# Tuning a minibinder against a bacterial peroxiredoxin

The target is a thioredoxin-dependent peroxiredoxin from Actinomycetota.

Target sequence: MNVGVGDRAPDFELPGTSGERLSLSQFAGKPVVLVFYPGDDTPVCTRQLTSYNDELNRFDGLGATVLGISPQDIDSHERFAAKHGFSFPLLADTDKAVASLYGTLGPLGFTRRSVFIVDGDGVIRYAHRAIAGLTFRSVDELVGVLESLR

Starting binder sequence: GIEEFEEWREYPEEFLDDVLYMKSITPEEFEELDEEDKEEYRMFMRLFEEFRRKYGSDDAFRFLLYLLEKARQ

The predicted pose of the binder on its target:
């Protein structure tokens, strides 16, 4: 049973870039954009995260925190973020437990590209799980959802 | 475009995962997809049916090779 819009977002705590462990619950009171992606340094993931980073001020202006989540370890995440100048945290879900909790694992256990928006009350207001992983949901779409929550 | 298939060339296991997932989508699940996802699924299935017609196969790895060859053209 996969969590979806209207459900309480499962809490978690993961290591993140910049050396902190981050939990979903620490952002209570503000929206959070959870960006599950299959792999560091892959072309679609790079384009997606670069797109979000390039317009990060739009998320910040709405009080929203962006968190990237993928199975690669912290060393990989830190290299990926440094290479592309990502200003938002990348969290290491090395055992894929958080991806499993959010129902984002494919049939062979790969993390499917997925985006969730969790409101300040901890409720999922947007959920998209990619069918092919070749495209990603735009900043305009995600910002539109965040604006609708205000 | 060629860049869409190049990711799969480097990460063939992720492609196999995607193919298996897409083949598992039921008509009921398809109807619940948004239009962007429906268009992506339709494109994928058209390419997969073309592959099946040409090679008489439904093997996901062979389909990947077909897509990579097609992208070069």
């Amino acid at each position: 049973m996969n969590v979806g819009v209207g459900d309480r977002a499962p809490d978690f705590e993961l290591p993140g870039t910049s050396g902190e462990r981050l939990s979903l619950s620490q952002f209570a009171g503000k929206p959070v954009v959870l960006v599950f992606y299959p792999g560091d340094d892959t072309p679609v993931c790079t384009r997606q995260l670069t797109s979000y980073n390039d317009e990060l001020n739009r998320f910040d202006g709405l009080g929203a925190t962006v968190l990237g989540i993928s199975p690669q370890d912290i060393d990989s995440h830190e290299r990926f973020a440094a290479k592309h100048g990502f200003s938002f945290p990348l969290l290491a879900d090395t055992d894929k437990a958080v991806a499993s909790l959010y129902g984002t694992l494919g049939p062979l256990g790969f993390t499917r590209r997925s985006v969730f928006i969790v409101d300040g009350d901890g409720v999922i207001r947007y959920a998209h799980r990619a069918i092919a992983g070749l495209t990603f949901r735009s900043v305009d779409e995600l910002v539109g959802v965040l604006e609708s929550l205000r | 475009g060629i860049e869409e298939f190049e990711e799969w060339r480097e990460y063939p296991e992720e492609f196999l995962d995607d193919v298996l997932y897409m083949k598992s989508i039921t008509p009921e699940e398809f109807e619940e997809l948004d239009e962007e996802d429906k268009e992506e699924y339709r494109m994928f299935m058209r390419l997969f049916e073309e592959f099946r017609r040409k090679y008489g196969s439904d093997d996901a790895f062979r389909f990947l090779l077909y897509l990579l060859e097609k992208a070069r053209q």

Every structure and binding outcome here is computed, and none has been measured.

## Mutant 1: E3Q+D37L

The binder's E3 only grazes the target's R47, while its D37 hydrogen-bonds to the target's H128 and forms a salt bridge with R137. The mutant is predicted to bind worse than the starting design, which remains the template for further replacements.

Q3 finds no steady partner. L37 rests against the target's H128 and I131 but cannot make the polar bonds, and the binder's D34 also loses its bridge to R137. Those losses are a plausible cause, though E3Q may contribute.

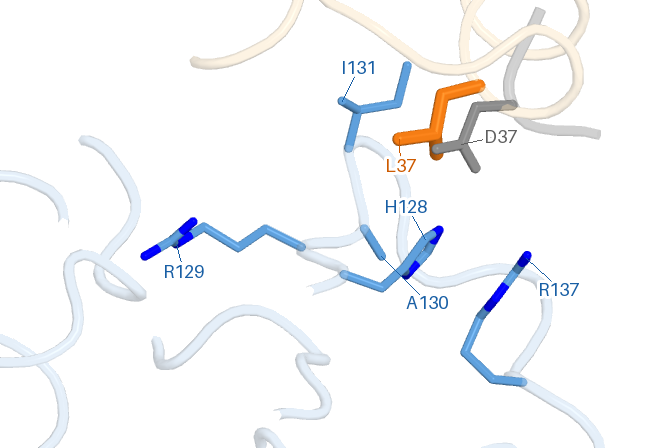
D37L near the target's H128, I131 and R137, with the old side chain gray, the new one orange and target residues blue. Each close-up shows one of several predicted models, with close polar atoms joined by dashes; a bond that most other predictions lack is treated as absent in the text.

## Mutant 2: L16F+D17E

In the binder's second helix, L16 leans on the target's L108, and D17 hydrogen-bonds to the loop backbone of L108, G109 and F110. Predicted affinity falls.

E17 keeps those bonds, but F16 hardly reaches L108. The rigid ring may fit less well than leucine, or the longer acid may be strained.

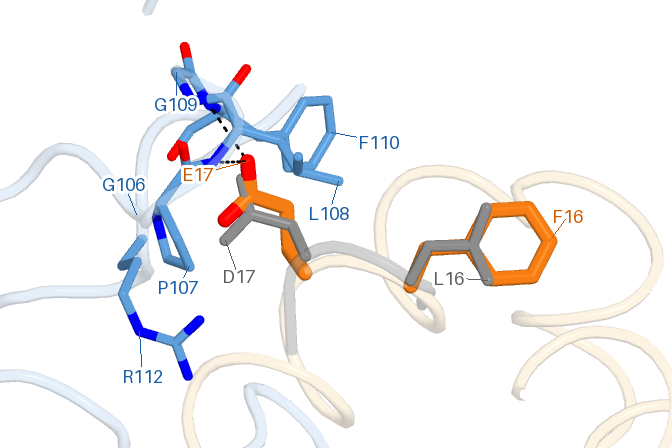
L16F and D17E beside the target loop from G106 to F110.

## Mutant 3: Y21W+D37V

The binder's Y21 lies against the target's P107, R112 and I131, hydrogen-bonding to the arginine. D37 engages the target's H128 and R137. This pair comes out far behind in the prediction.

No reliable bound arrangement emerges. Tryptophan may crowd the site, and valine cannot form a salt bridge, but their effects cannot be separated.

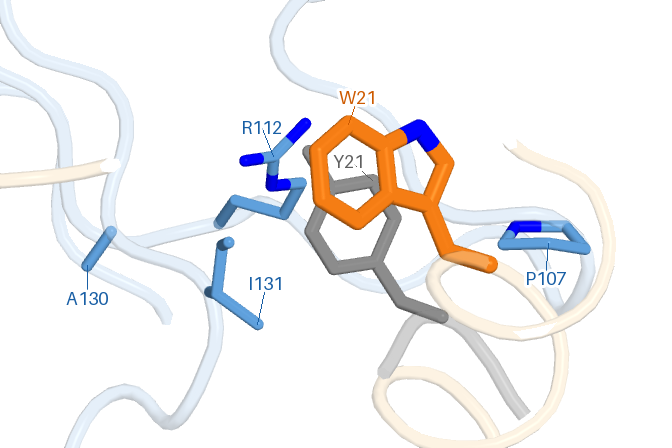
Y21W among the target's P107, R112 and I131.

## Mutant 4: Y21A

This time the binder's Y21 changes alone, giving up the ring that spans the target's P107, R112 and I131. The mutant is predicted to bind worse.

A21 reaches only P107, and contacts shift along the binder's first helix. Position 21 probably needs enough side chain to bridge the two target loops carrying P107 and I131.

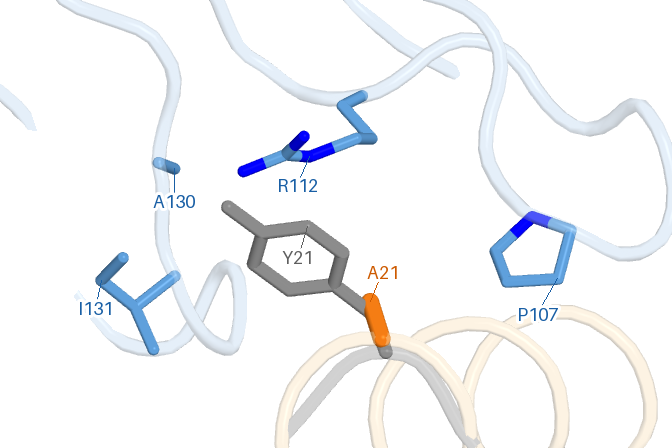
Y21A with the target's P107, R112 and I131.

## Mutant 5: E13Y+M22I

On the binder's second helix, E13 touches the target's F110, and M22 covers the target's I131 and A132. Predicted affinity is about the same, so the template stays.

Y13 still meets F110, while I22 only brushes its partners. Either both positions are tolerant, or a gain at one offsets a loss at the other.

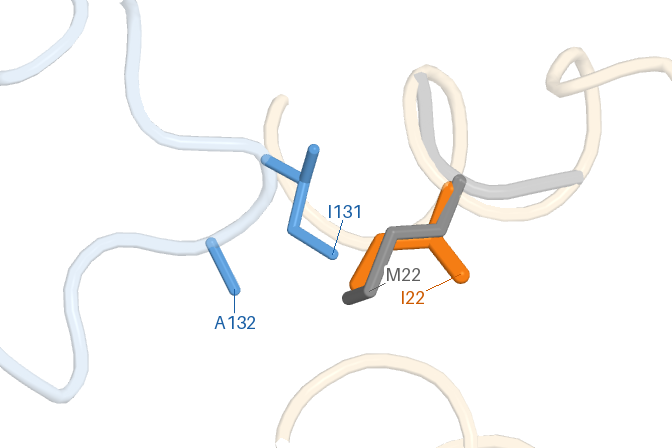
M22I next to the target's I131 and A132.

## Mutant 6: E7D+L33N

E7, in the binder's first helix, contacts the target's P43 and V44 and hydrogen-bonds to the V44 backbone. The binder's loop residue L33 touches the target's I131. The prediction puts this mutant far behind.

Its placement on the target is uncertain. Aspartate may lack the reach of glutamate, and asparagine is a poor partner for a greasy isoleucine, so either could be responsible.

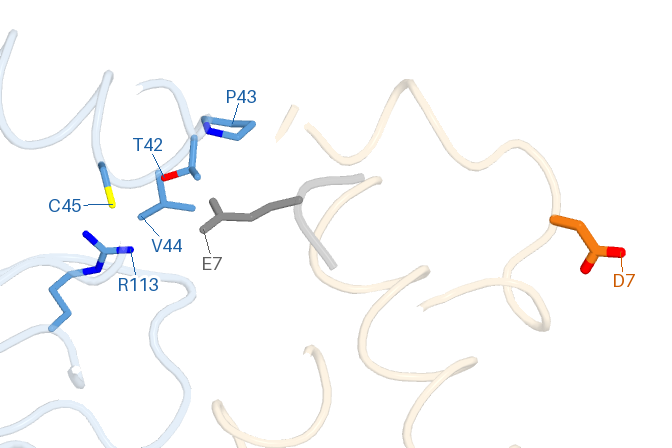
E7D, laid onto the template's pose, near the target's P43 and V44.

## Mutant 7: E4D+E14T

The binder's E4 skims the target's L134, and its E14 lies against the target's F110. The mutant comes out level in the prediction and is not kept.

D4 gains a salt bridge to the target's R47, and T14 retains the F110 contact. Exposed salt bridges often add little, because water already satisfies both charges.

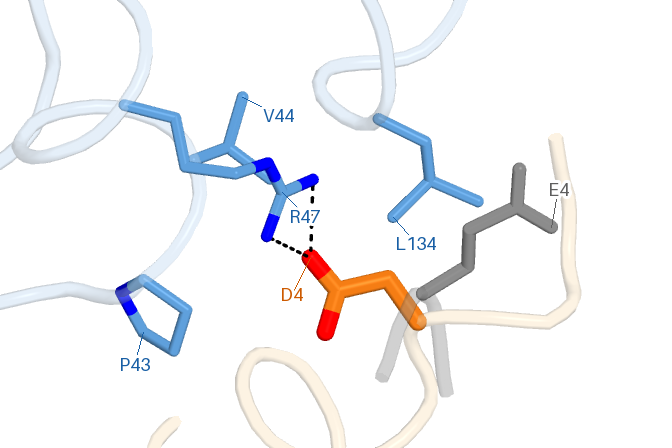
E4D with the target's R47 and L134.

## Mutant 8: Y21G+D34E

Here the binder's Y21, which spans the target's P107, R112 and I131, changes together with D34, which pairs with the target's R137 close to the acidic E141. Predicted affinity falls sharply.

No trustworthy complex results. Glycine removes the side chain altogether and tends to weaken helices, which fits the alanine result, although D34E may add to the loss.

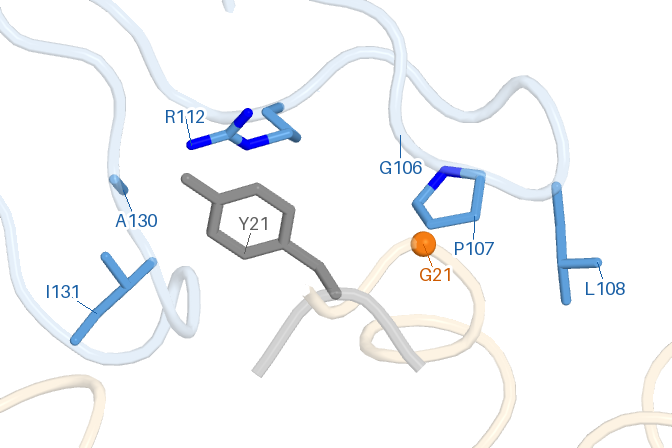
Y21G, laid onto the template's pose, by the target's P107, R112 and I131.

## Mutant 9: E40L

E40, in the binder's fourth helix, sits against the target's I131 and A132, both nonpolar. The mutant is predicted to bind better and becomes the template.

L40 contacts I131 and no longer A132. The gain probably reflects better-matched chemistry: leucine can cover isoleucine without the cost of pulling a charge out of water.

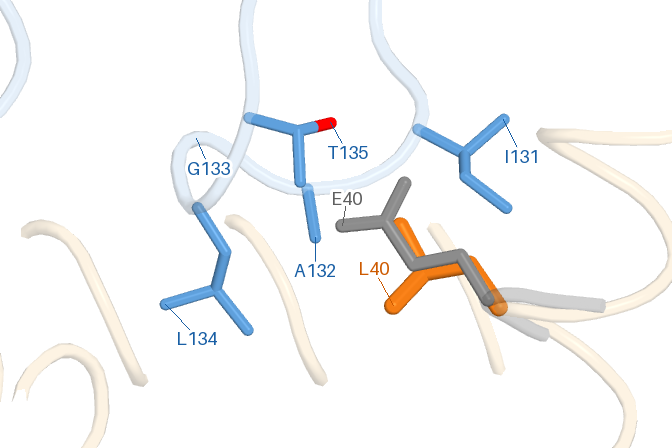
E40L beside the target's I131 and A132.

## Mutant 10: E14V+L40Y

In the new template, the binder's E14 touches the target's F110, and L40 touches I131. This combination comes out behind in the prediction.

V14 stays on F110, but Y40 leaves I131 for the target's T135. Tyrosine may suit this spot less well than leucine, though the valine's share is unknown.

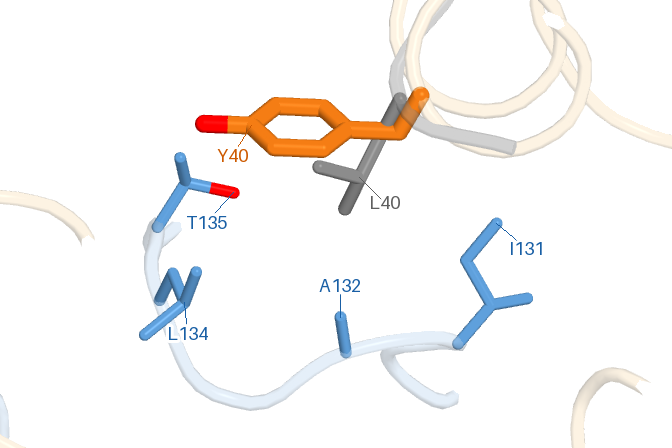
L40Y with the target's I131 and T135.

## Mutant 11: W8F

W8, in the binder's first helix, rests on the target's L134. Predicted affinity is essentially unchanged, and the template keeps its tryptophan.

F8 makes the same contact, suggesting that a smaller aromatic ring covers this leucine adequately.

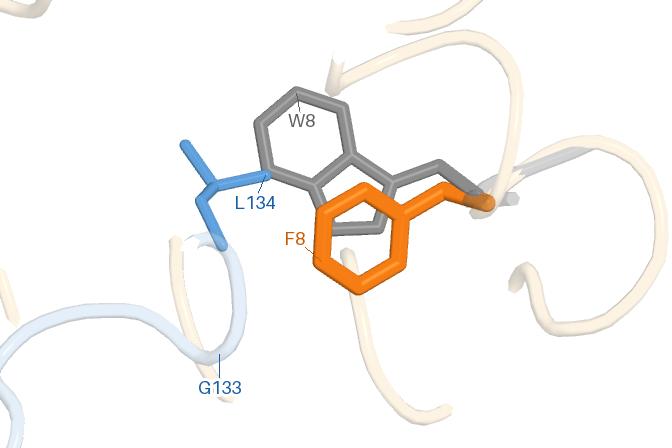
W8F against the target's L134.

## Mutant 12: L40D

An acid replaces the binder's L40, which lies against the target's I131. The mutant is predicted to bind worse.

D40 hydrogen-bonds to the target's T135 and abandons I131. Together with E40L, this suggests that nonpolar contact is worth more here than a polar bond.

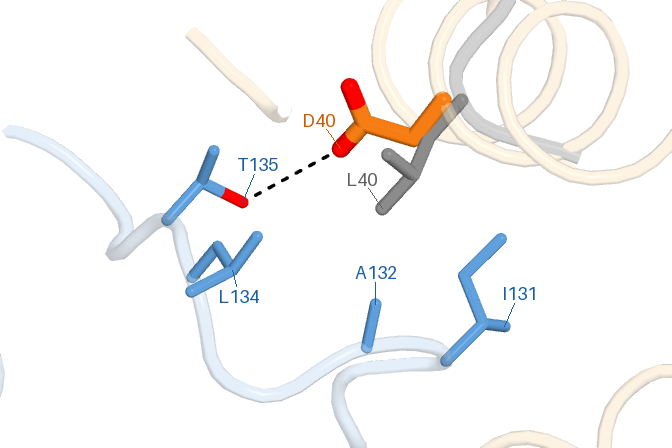
L40D near the target's I131 and T135.

## Mutant 13: E4M+W8Y

Both binder positions face the target's L134, with E4 at its fringe and W8 in direct contact. Predicted affinity rises, and both replacements join E40L in the template.

M4 and Y8 now both settle against L134. Elsewhere, the binder's D37 gains contact with the target's I131, while D17 loses its backbone bonds to G109 and F110. Fuller nonpolar cover of L134 is a likely reason for the gain, but neither replacement is tested alone.

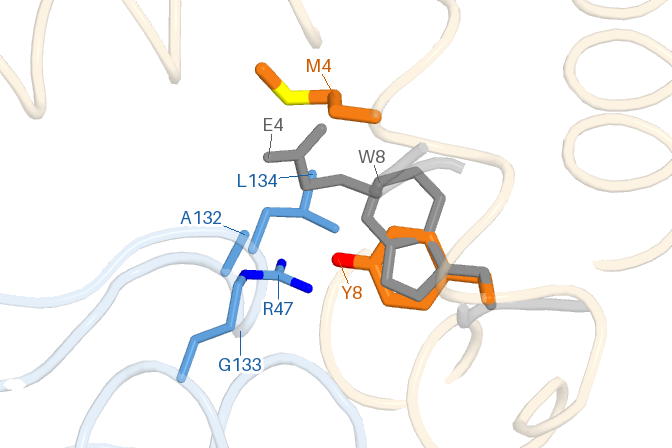
E4M and W8Y around the target's L134.

## Mutant 14: Y11E+E14K

The binder's loop residue Y11 touches the target's T42 and P43, and its E14 touches F110. The mutant is predicted to bind about as well as the template, which stays.

E11 keeps only T42, while K14 reaches the target's P38 as well as F110. Tolerance of the charge reversal suggests that position 14 makes contact mainly through its carbon stem.

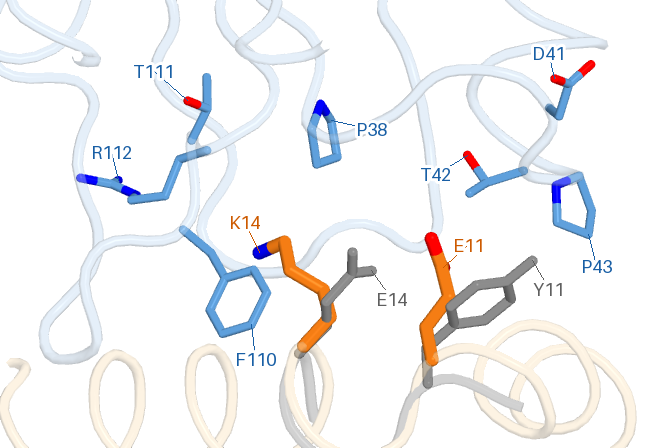
Y11E and E14K near the target's P38, T42, P43 and F110.

## Mutant 15: E7Q+E13D

In this template, the binder's E7 touches the target's V44 and forms a salt bridge with R47. E13 lies beside the target's F110. The prediction is a tie, and neither replacement is kept.

Q7 holds on to V44 and hydrogen-bonds to R47 and the backbone of the target's L134. D13 still meets F110. Length and hydrogen bonding may matter more than charge at position 7.

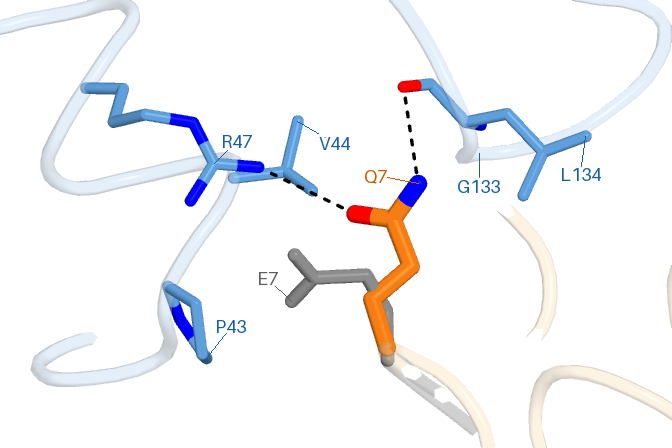
Q7, from E7Q, among the target's V44, R47 and L134.

## Mutant 16: M22A+L40Y

The binder's M22 and L40 both contact the target's I131, and M22 also covers A132. The mutant is predicted to bind much worse.

A22 scarcely reaches I131, although Y40 this time touches both I131 and A132. The ring apparently cannot stand in for two flexible nonpolar side chains. Both mutants carrying Y40 trail in the prediction, but neither isolates it.

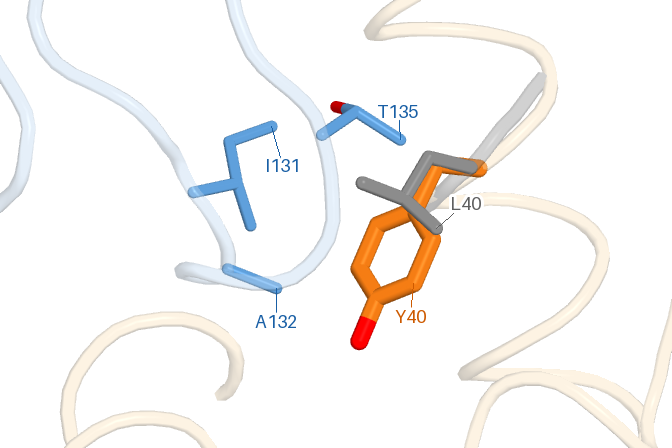
L40Y with the target's I131, A132 and T135.

## Mutant 17: M22L

The binder's M22, lying over the target's I131 and A132, is now replaced alone. Predicted affinity holds steady, so methionine stays.

L22 keeps I131 and lets go of A132. A medium-sized nonpolar side chain seems sufficient, consistent with the earlier mutant carrying isoleucine.

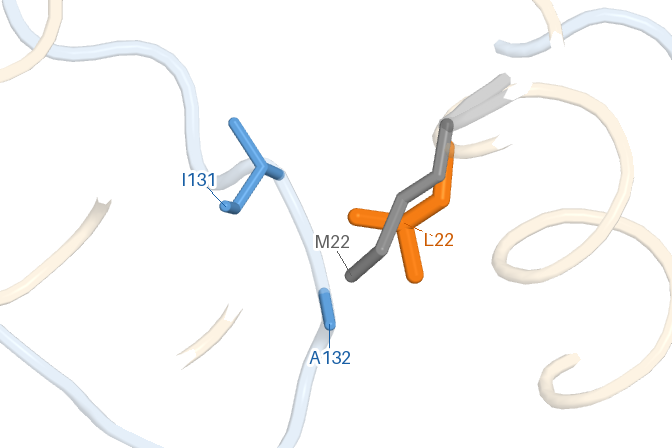
M22L next to the target's I131 and A132.

## Mutant 18: Y21M

The binder's Y21 still contacts the target's P107, R112 and I131, though in this template it makes no hydrogen bond to R112. The mutant comes out even in the prediction and is not adopted.

M21 reaches all the same partners, while the binder's D17 and D18 lose their salt bridges to R112. Given the alanine result, filling this space appears more important than having a ring or hydroxyl.

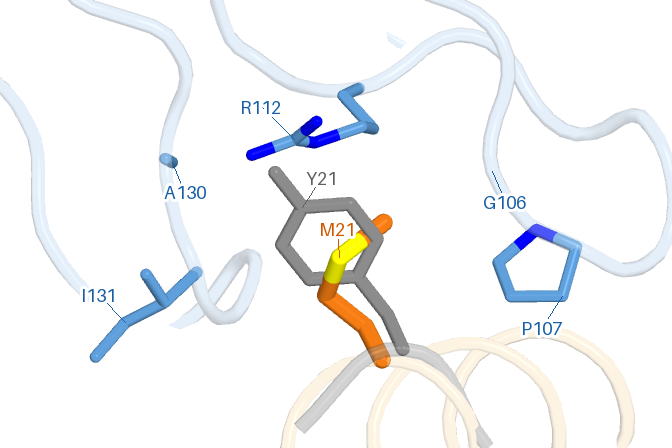
Y21M among the target's P107, R112 and I131.

## Mutant 19: E10D+L65E

E10 sits in a binder loop and L65 in its fifth helix, and neither has a steady target partner. The mutant is predicted to bind better, and both replacements enter the template.

D10 and E65 also make no lasting contact, so the interface does not explain the gain. An effect on the binder's own shape or charge is possible.

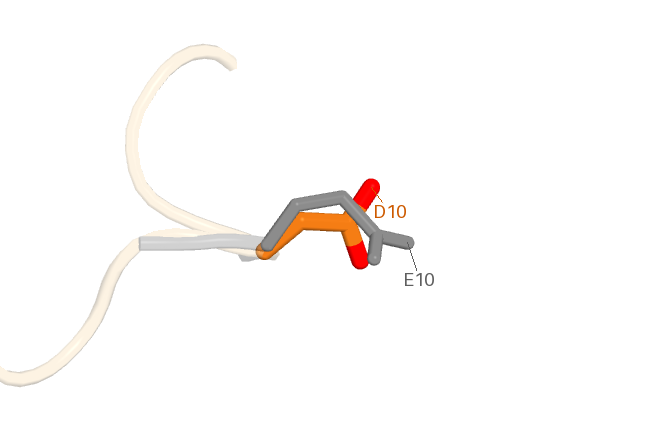
E10D, with no target residue close enough to be drawn.

## The resulting design

The best design is mutant 19, which carries E4M+W8Y+E10D+E40L+L65E. It comes out far ahead of the starting binder in the prediction, with a confidently modelled interface.

Final binder sequence: GIEMFEEYRDYPEEFLDDVLYMKSITPEEFEELDEEDKELYRMFMRLFEEFRRKYGSDDAFRFLEYLLEKARQ

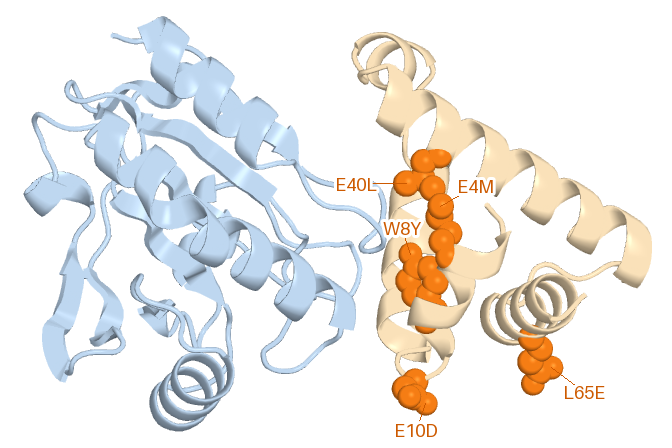
The whole final complex, with the target pale blue, the binder pale orange and side chains that differ from the start as orange spheres.

## What this target wants from a binder

The predictions favor nonpolar cover for the target's exposed loop residues. Around its I131, that means leucine at binder position 40 and methionine or leucine at 22, alongside the binder's I25 and L33. Position 21 needs a side chain long enough to span the target's P107, R112 and I131, and tyrosine and methionine both serve. At the target's L134, methionine at binder position 4 paired with an aromatic ring at 8 is favored.

Polar contacts frame these patches. The binder's D17, flanked by L16 and L20, holds the target loop around L108 and joins D18 in pairing with R112. Glutamate or glutamine at binder position 7 reaches the target's V44 and R47, while the binder's D34, E36 and D37 face the target's R137 and H128. Binder positions 11, 13 and 14 appear more forgiving.

The clearest things to avoid are alanine at binder position 21 and an acid at 40. With less certainty, because they appear only in pairs, the predictions also discourage glycine or tryptophan at 21, tyrosine at 40, nonpolar residues at 37, shortening 7 or 22, making 33 polar, and enlarging 16 and 17 together.